The target is a phage tail protein from Hyphomicrobiales.

Target sequence: MMRDLASNIAVRPVIVPAANADLGSTPLVGTVIDGLGFNSLVYAIVLGTLSDADASYTVAIEESDAAGTGFTAVDDKYLTGTEAVAGFDFTDDGETRKLGYRGSKRYTRLTITPTGADSGNSPIAAIAILGNPAVAPVT

Starting minibinder sequence: DNYPLSLEEMADVAFEVLKRLQEEPNVTVEIPASPENKRFAKELEKTMKEIYGDKKSATIRVVN

Structure prediction before any mutation:
Amino acid sequence: MMRDLASNIAVRPVIVPAANADLGSTPLVGTVIDGLGFNSLVYAIVLGTLSDADASYTVAIEESDAAGTGFTAVDDKYLTGTEAVAGFDFTDDGETRKLGYRGSKRYTRLTITPTGADSGNSPIAAIAILGNPAVAPVT
Amino acid sequence: DNYPLSLEEMADVAFEVLKRLQEEPNVTVEIPASPENKRFAKELEKTMKEIYGDKKSATIRVVN
Repeated sequence: MMRDLASNIAVRPVIVPAANADLGSTPLVGTVIDGLGFNSLVYAIVLGTLSDADASYTVAIEESDAAGTGFTAVDDKYLTGTEAVAGFDFTDDGETRKLGYRGSKRYTRLTITPTGADSGNSPIAAIAILGNPAVAPVT
Repeated sequence: DNYPLSLEEMADVAFEVLKRLQEEPNVTVEIPASPENKRFAKELEKTMKEIYGDKKSATIRVVN
């Protein structure tokens, strides 16, 4: 019996933008995403107005077989989309970053680590979109 | 025909919603009708409510 894989879509909050003032070097650690039941995952990151010209931000995605431990860096060949892992700064305000995960681990976690974000706002939002591509052939 | 969005295209819809919410408190976006897109619309609306609460809202309509 074929299940309706087309209805297996989820969206999850990852980073909430309202709490990102005066970060200094404090990482924005995203919600751990459980990929069980899904074969595809895309992180969508939206940069608001990054008002601190001294701040820079690095993006990391980690993976694990366990929800609370064992997170390690995802090899770049298992990441797709824009080059969010190269980081960003105030010259990139209003930009978007799209980062697909093609690895095999159940759990992933997005972290955005600021440096020098101590005098302005860092209104960064992130969500995860999980799905299962259709199994029926497209003809 | 059925026009389900890919996850990449769903991310683009989410970008539009999130960027417009920076400038407007209430956003409506339309996407093609399909079972996949209807589920995505509900999930995205729920997620925007979790992020913004009563301050902002997004409506994602599926249209034929």

All structures and binding effects described here are computed estimates that only experiments could confirm.

The first candidate mutates Glu8 to Asn and Met10 to Leu in the binder's first helix. Glu8 forms a salt bridge with target Lys98, and Met10 lies against target Ile9 and Ile129. The pair is predicted to diminish binding and is dropped. Asn8 only grazes target Val42 and Lys98, and Leu10 hardly reaches Ile129. Both side chains are shorter, and either loss of contact could be responsible.

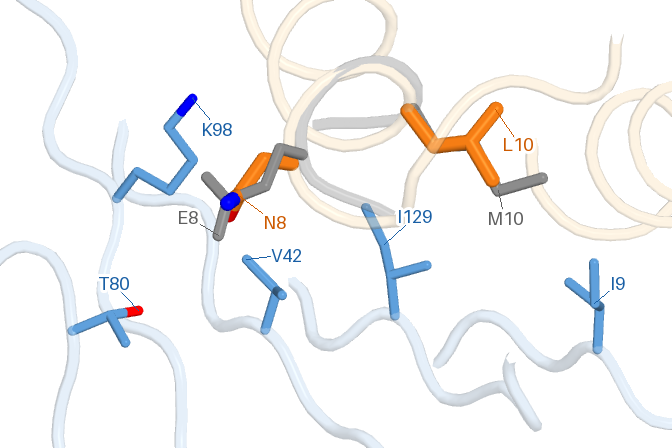
Glu8 to Asn and Met10 to Leu near target Ile9, Lys98 and Ile129, with old side chains gray, new ones orange and target residues blue. The close-ups each come from a single predicted structure, whose polar contacts are dashed; the text follows the consensus of the predictions, so the two can differ.

Next, the starting design has Phe15 mutated to Leu. This first-helix ring rests on target Ala44, Val46, Thr96, Arg97 and Lys98. The mutation is predicted to boost binding, giving the best design so far. Leu15 keeps most of those neighbors, trading target Arg97 for Ile45. A smaller hydrophobic side chain may let the helix settle more comfortably against these strands.

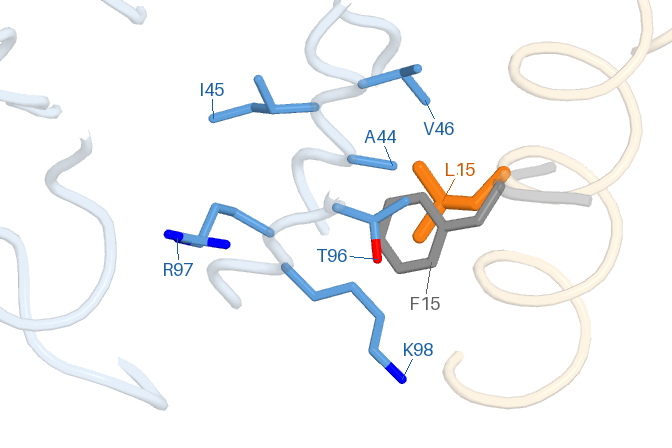
Phe15 to Leu among target Ala44, Ile45, Val46, Thr96, Arg97 and Lys98.

With Leu15 in place, a candidate changes Glu8 to Ala and Leu18 to Trp in the first helix. Glu8 pairs with target Lys98, while Leu18 touches target Val46 and Ile127. It comes out behind in the prediction and is not kept. Ala8 cannot form the salt bridge, and Trp18 spreads onto target Ala125 and Ala126. The lost polar contact or the added bulk could each be the cost.

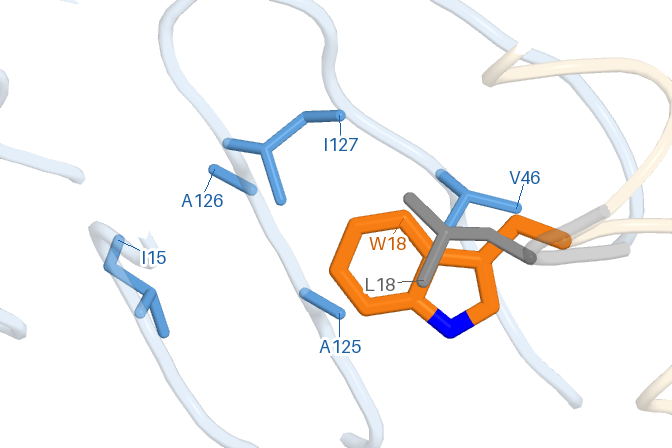
Leu18 to Trp beside target Val46, Ala125, Ala126 and Ile127.

In the binder's second helix, Glu36 to Ser is combined with Ile51 to Leu. Glu36 contacts target Ser7, and Ile51 sits on target Pro13 and Pro17. This candidate is predicted to bind better and becomes the best design so far, carrying both mutations forward with Leu15. Ser36 only brushes the target, while Leu51 adds target Val16 to the prolines. The contacts do not clearly explain the gain, and neither mutation can be credited separately.

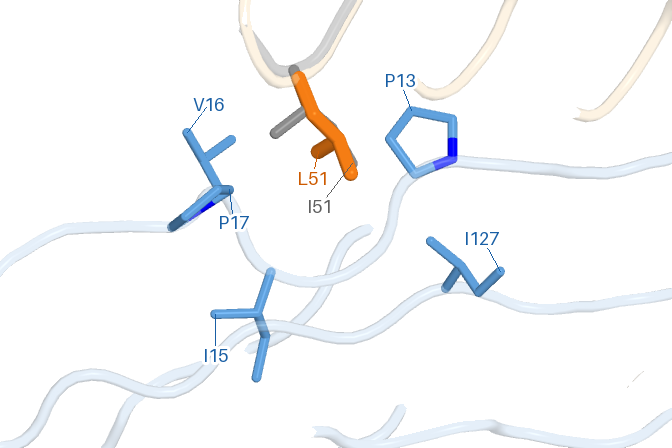
Ile51 to Leu near target Pro13, Val16 and Pro17.

Another second-helix candidate mutates Arg39 to Glu and Thr47 to Trp. Arg39 touches target Ile9 and hydrogen-bonds to its backbone. Thr47 bonds to the backbone of target Val11 and lies along Val11, Arg12 and Pro13. Together the mutations are predicted to impair binding severely, and both are discarded. Glu39 loses its hydrogen bond, while Trp47 keeps its own but leaves target Arg12. The charge reversal may be unfavorable, or the large ring may fit poorly so close to the target strand.

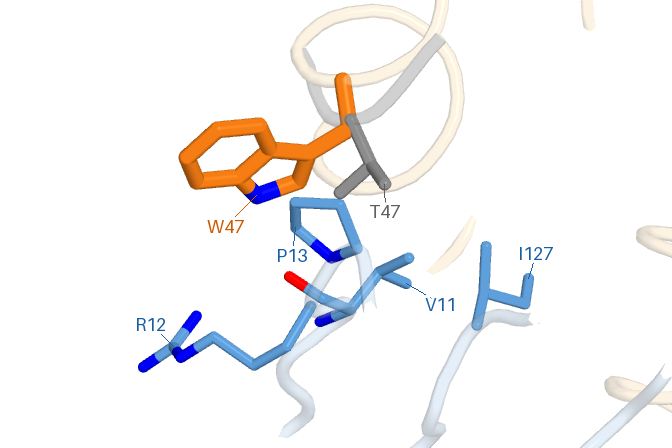
Thr47 to Trp alongside target Val11, Arg12 and Pro13.

Binder Arg39 to Gln is then tried with Lys55 to Asp. Arg39 bonds to the backbone of target Ile9, whereas Lys55 sits in a loop without lasting target contact. Predicted binding is about the same, so the best design so far stands. Gln39 preserves the hydrogen bond, and Asp55 stays clear of the target. An amide can donate a hydrogen bond, unlike a charged glutamate, so position 39 seems not to need a positive charge.

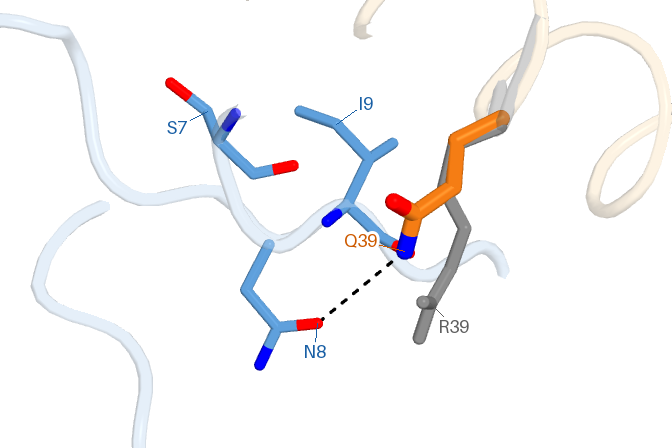
Arg39 to Gln next to target Ser7, Asn8 and Ile9.

The next candidate changes Leu18 to His and Phe40 to His, one in each binder helix. Leu18 meets target Val46 and Ile127, and Phe40 covers target Ile9 and Val11. It is predicted to bind far worse and is set aside. His18 retains its neighbors, but His40 leaves target Val11, touches Asn8 and bonds to the backbone of Ser7. Binder Gln22 and Arg39 also lose their hydrogen bonds to the target backbone. Polar rings probably suit these hydrophobic patches poorly, though their separate effects are unknown.

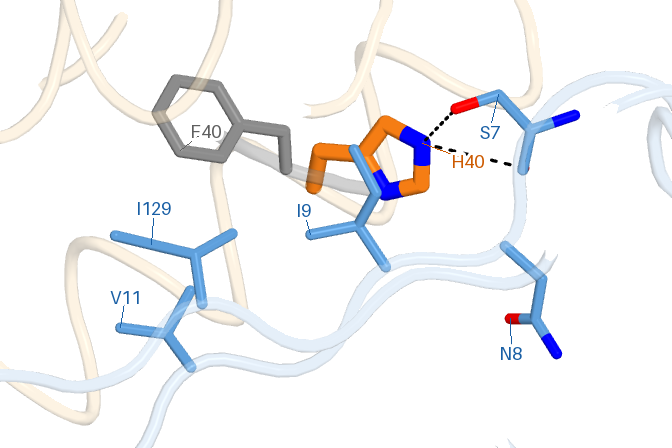
Phe40 to His near target Ser7, Asn8, Ile9 and Val11.

Binder Glu43 to Met is tested alone. This second-helix glutamate touches target Ala10 and Val11, bonds to the Val11 backbone and forms a salt bridge with target Arg12. The prediction hardly moves, and Glu43 stays. Met43 gives up the polar interactions and lies across target Ile9, Ala10 and Val11, while binder Gln22 and Arg39 lose their hydrogen bonds to the target. Added hydrophobic contact may offset these losses.

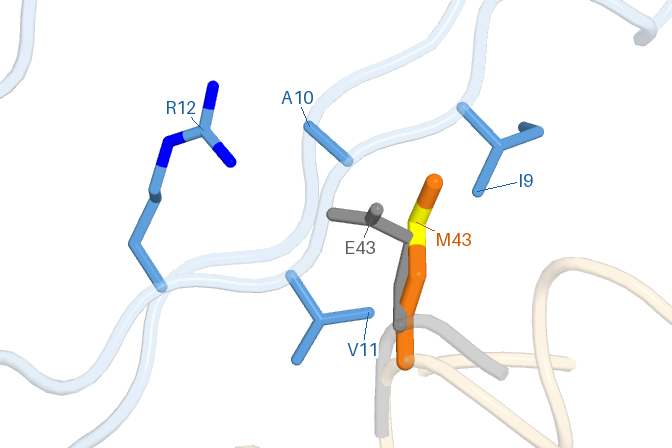
Glu43 to Met beside target Ile9, Ala10, Val11 and Arg12.

Early in the first helix, a candidate mutates Leu7 to Met. Leu7 nestles against target Ser40, Val42 and Ile129. Binding is predicted to be essentially unchanged, and the mutation is not adopted. Met7 keeps those contacts and extends to target Leu130, Gly131 and Pro133. Leucine apparently already covers the useful part of this patch.

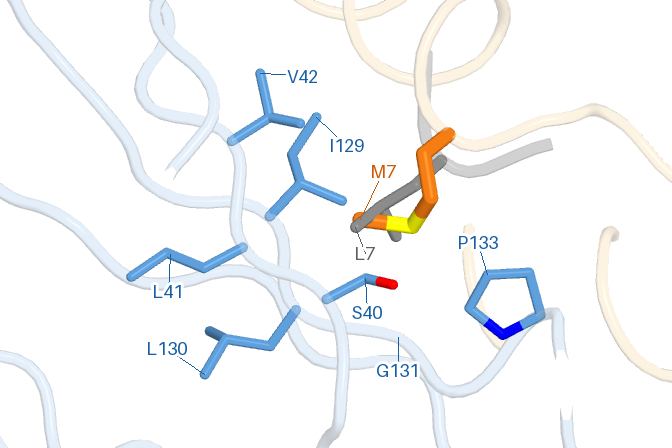
Leu7 to Met near target Ser40, Val42, Ile129, Leu130, Gly131 and Pro133.

The following candidate changes Leu51 to Val, where the binder's leucine spans target Pro13, Val16 and Pro17. It comes out roughly level in the prediction, so Leu51 remains. The shorter Val51 holds both prolines but loses target Val16. That contact therefore looks dispensable, and is a doubtful explanation for the earlier predicted gain.

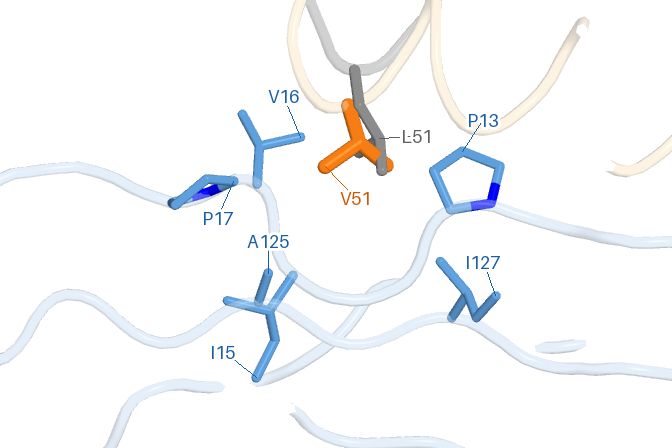
Leu51 to Val facing target Pro13, Val16 and Pro17.

Binder Leu5 to Met is paired with Arg39 to Gln. Leu5 lies in a loop with no persistent target contact, and Arg39 bonds to the backbone of target Ile9. No real change in binding is predicted, and neither mutation is kept. Met5 also stays off the target, while Gln39 again maintains the hydrogen bond, supporting the idea that another donor can replace arginine.

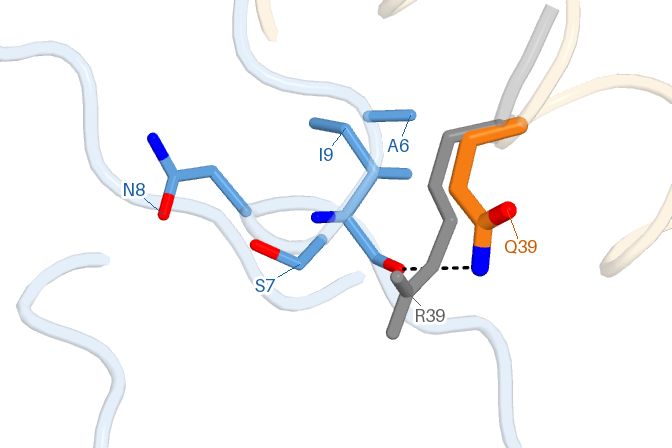
Arg39 to Gln with target Ala6, Ser7, Asn8 and Ile9.

A single mutation takes binder Glu8 to Gln, at the salt bridge with target Lys98. This candidate is predicted to bind about as well as the best design so far, which keeps Glu8. Gln8 hydrogen-bonds to the same lysine. Since the shorter Asn and Ala hardly reach it, length and a polar tip may matter more than charge, although both of those came with another mutation.

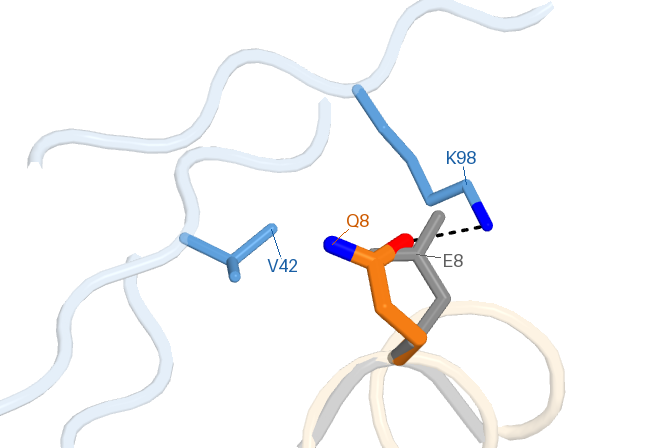
Glu8 to Gln near target Val42 and Lys98.

Binder Glu43 to Leu replaces the side chain that bonds to the backbone of target Val11 and pairs with target Arg12. Predicted binding holds steady, and the mutation is left out. Leu43 rests on target Ile9 and Val11 without the polar interactions, while binder Arg39 and Phe40 lose their packing against that isoleucine. As with methionine, hydrophobic contact seems an even trade for the glutamate's bonds.

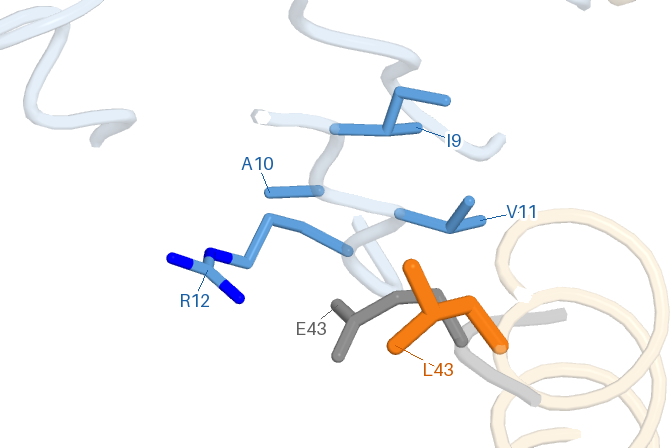
Glu43 to Leu alongside target Ile9, Ala10, Val11 and Arg12.

In the second helix, a candidate mutates Pro35 to Asn. The proline has no consistent contact with the target. The prediction shows little difference, so Pro35 is retained. Asn35 just skims target Asp4, probably too lightly to matter.

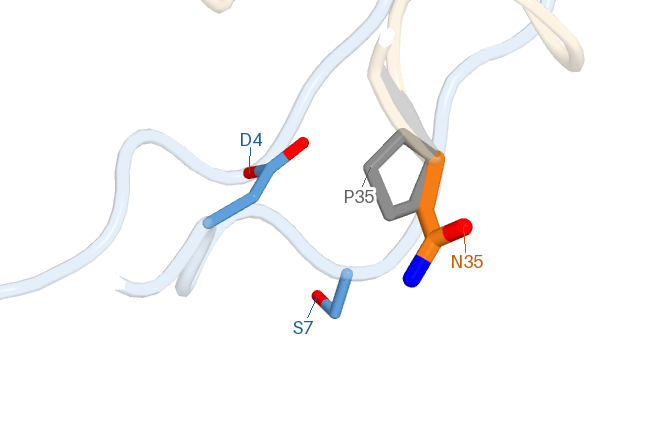
Pro35 to Asn near target Asp4 and Ser7.

Two first-helix mutations follow, Leu15 to His and Gln22 to Thr. Leu15 contacts target Ala44, Ile45, Thr96 and Lys98, and Gln22 bonds to the backbone of target Leu47. The combination is predicted to diminish binding and is not carried forward. His15 leaves target Ile45 and bonds to the backbone of Arg97, while the shorter Thr22 loses its hydrogen bond. Gln22 loses that bond in other candidates with no predicted penalty, so the ring at position 15, where leucine also outdoes phenylalanine, is the likelier cause.

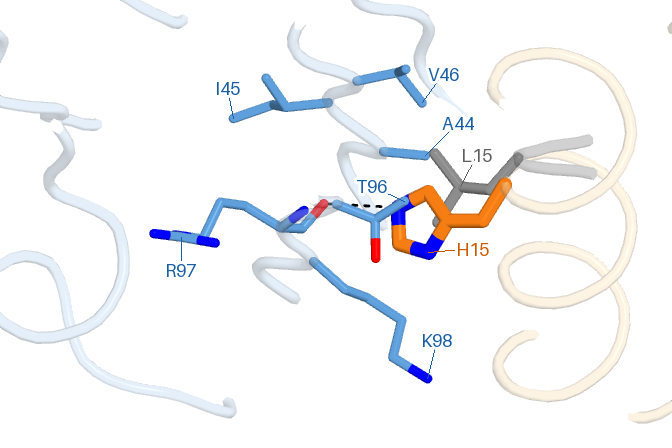
Leu15 to His among target Ala44, Ile45, Thr96, Arg97 and Lys98.

Another candidate combines Glu43 to Tyr with Leu51 to Gln. Binder Glu43 engages target Ala10, Val11 and Arg12, and Leu51 covers target Pro13, Val16 and Pro17. The pair is predicted to bind worse, leaving the best design so far in place. Tyr43 lies on target Ile9, Ala10 and Val11 without the salt bridge, and Gln51 touches only the prolines. Similar contact losses are tolerated with Met43 and Val51, so tyrosine's bulk or glutamine's polarity may be the problem.

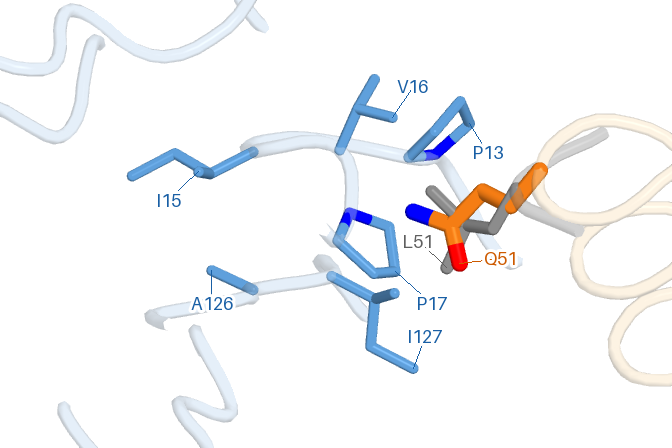
Leu51 to Gln by target Pro13, Val16 and Pro17.

Binder Leu18 to Gln alters the side chain lying against target Val46 and Ile127. This candidate comes out about even in the prediction, and Leu18 stays. Gln18 keeps target Val46 but loses Ile127. The position evidently tolerates some polarity, which suggests that the large predicted loss with the two histidines arises from replacing Phe40 or from a ring at position 18.

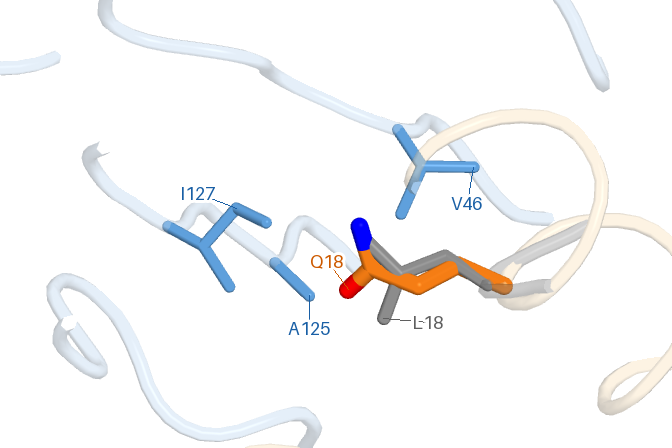
Leu18 to Gln near target Val46, Ala125 and Ile127.

The best design overall carries Phe15 to Leu, Glu36 to Ser and Ile51 to Leu. It is predicted to bind far better than the starting design, and its interface is modelled with confidence.

Final sequence: DNYPLSLEEMADVALEVLKRLQEEPNVTVEIPASPSNKRFAKELEKTMKELYGDKKSATIRVVN

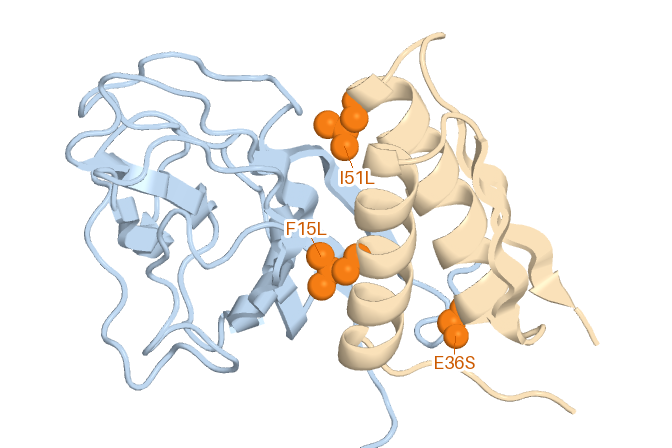
The final complex, with the target pale blue, the binder pale orange and side chains that differ from the start as orange spheres.

Against this target, the predictions favor two helices that lay moderately sized hydrophobic side chains on its strands. In the binder's first helix, the clearest preference is leucine over phenylalanine at position 15, facing target Ala44, Ile45 and Thr96. Leucine or methionine at position 7 covers target Val42 and Ile129, and leucine or glutamine at 18 meets target Val46. Position 8 appears to want a long polar side chain reaching target Lys98, which also pairs with binder Asp12.

In the second helix, the predictions favor a hydrogen-bond donor at position 39 for the backbone of target Ile9, Phe40 over target Ile9 and Val11, and the compact Thr47 beside target Val11 to Pro13. Position 43 accepts glutamate, methionine or leucine. Leucine or valine at 51, with Ser36 present, suits target Pro13 and Pro17.

The predictions argue against shortening positions 8 and 10, placing rings at 15, 18, 43 or 47, or using Glu39, His40 or Gln51. Apart from Phe15, these cautions all come from paired mutations, so the individual culprits remain uncertain.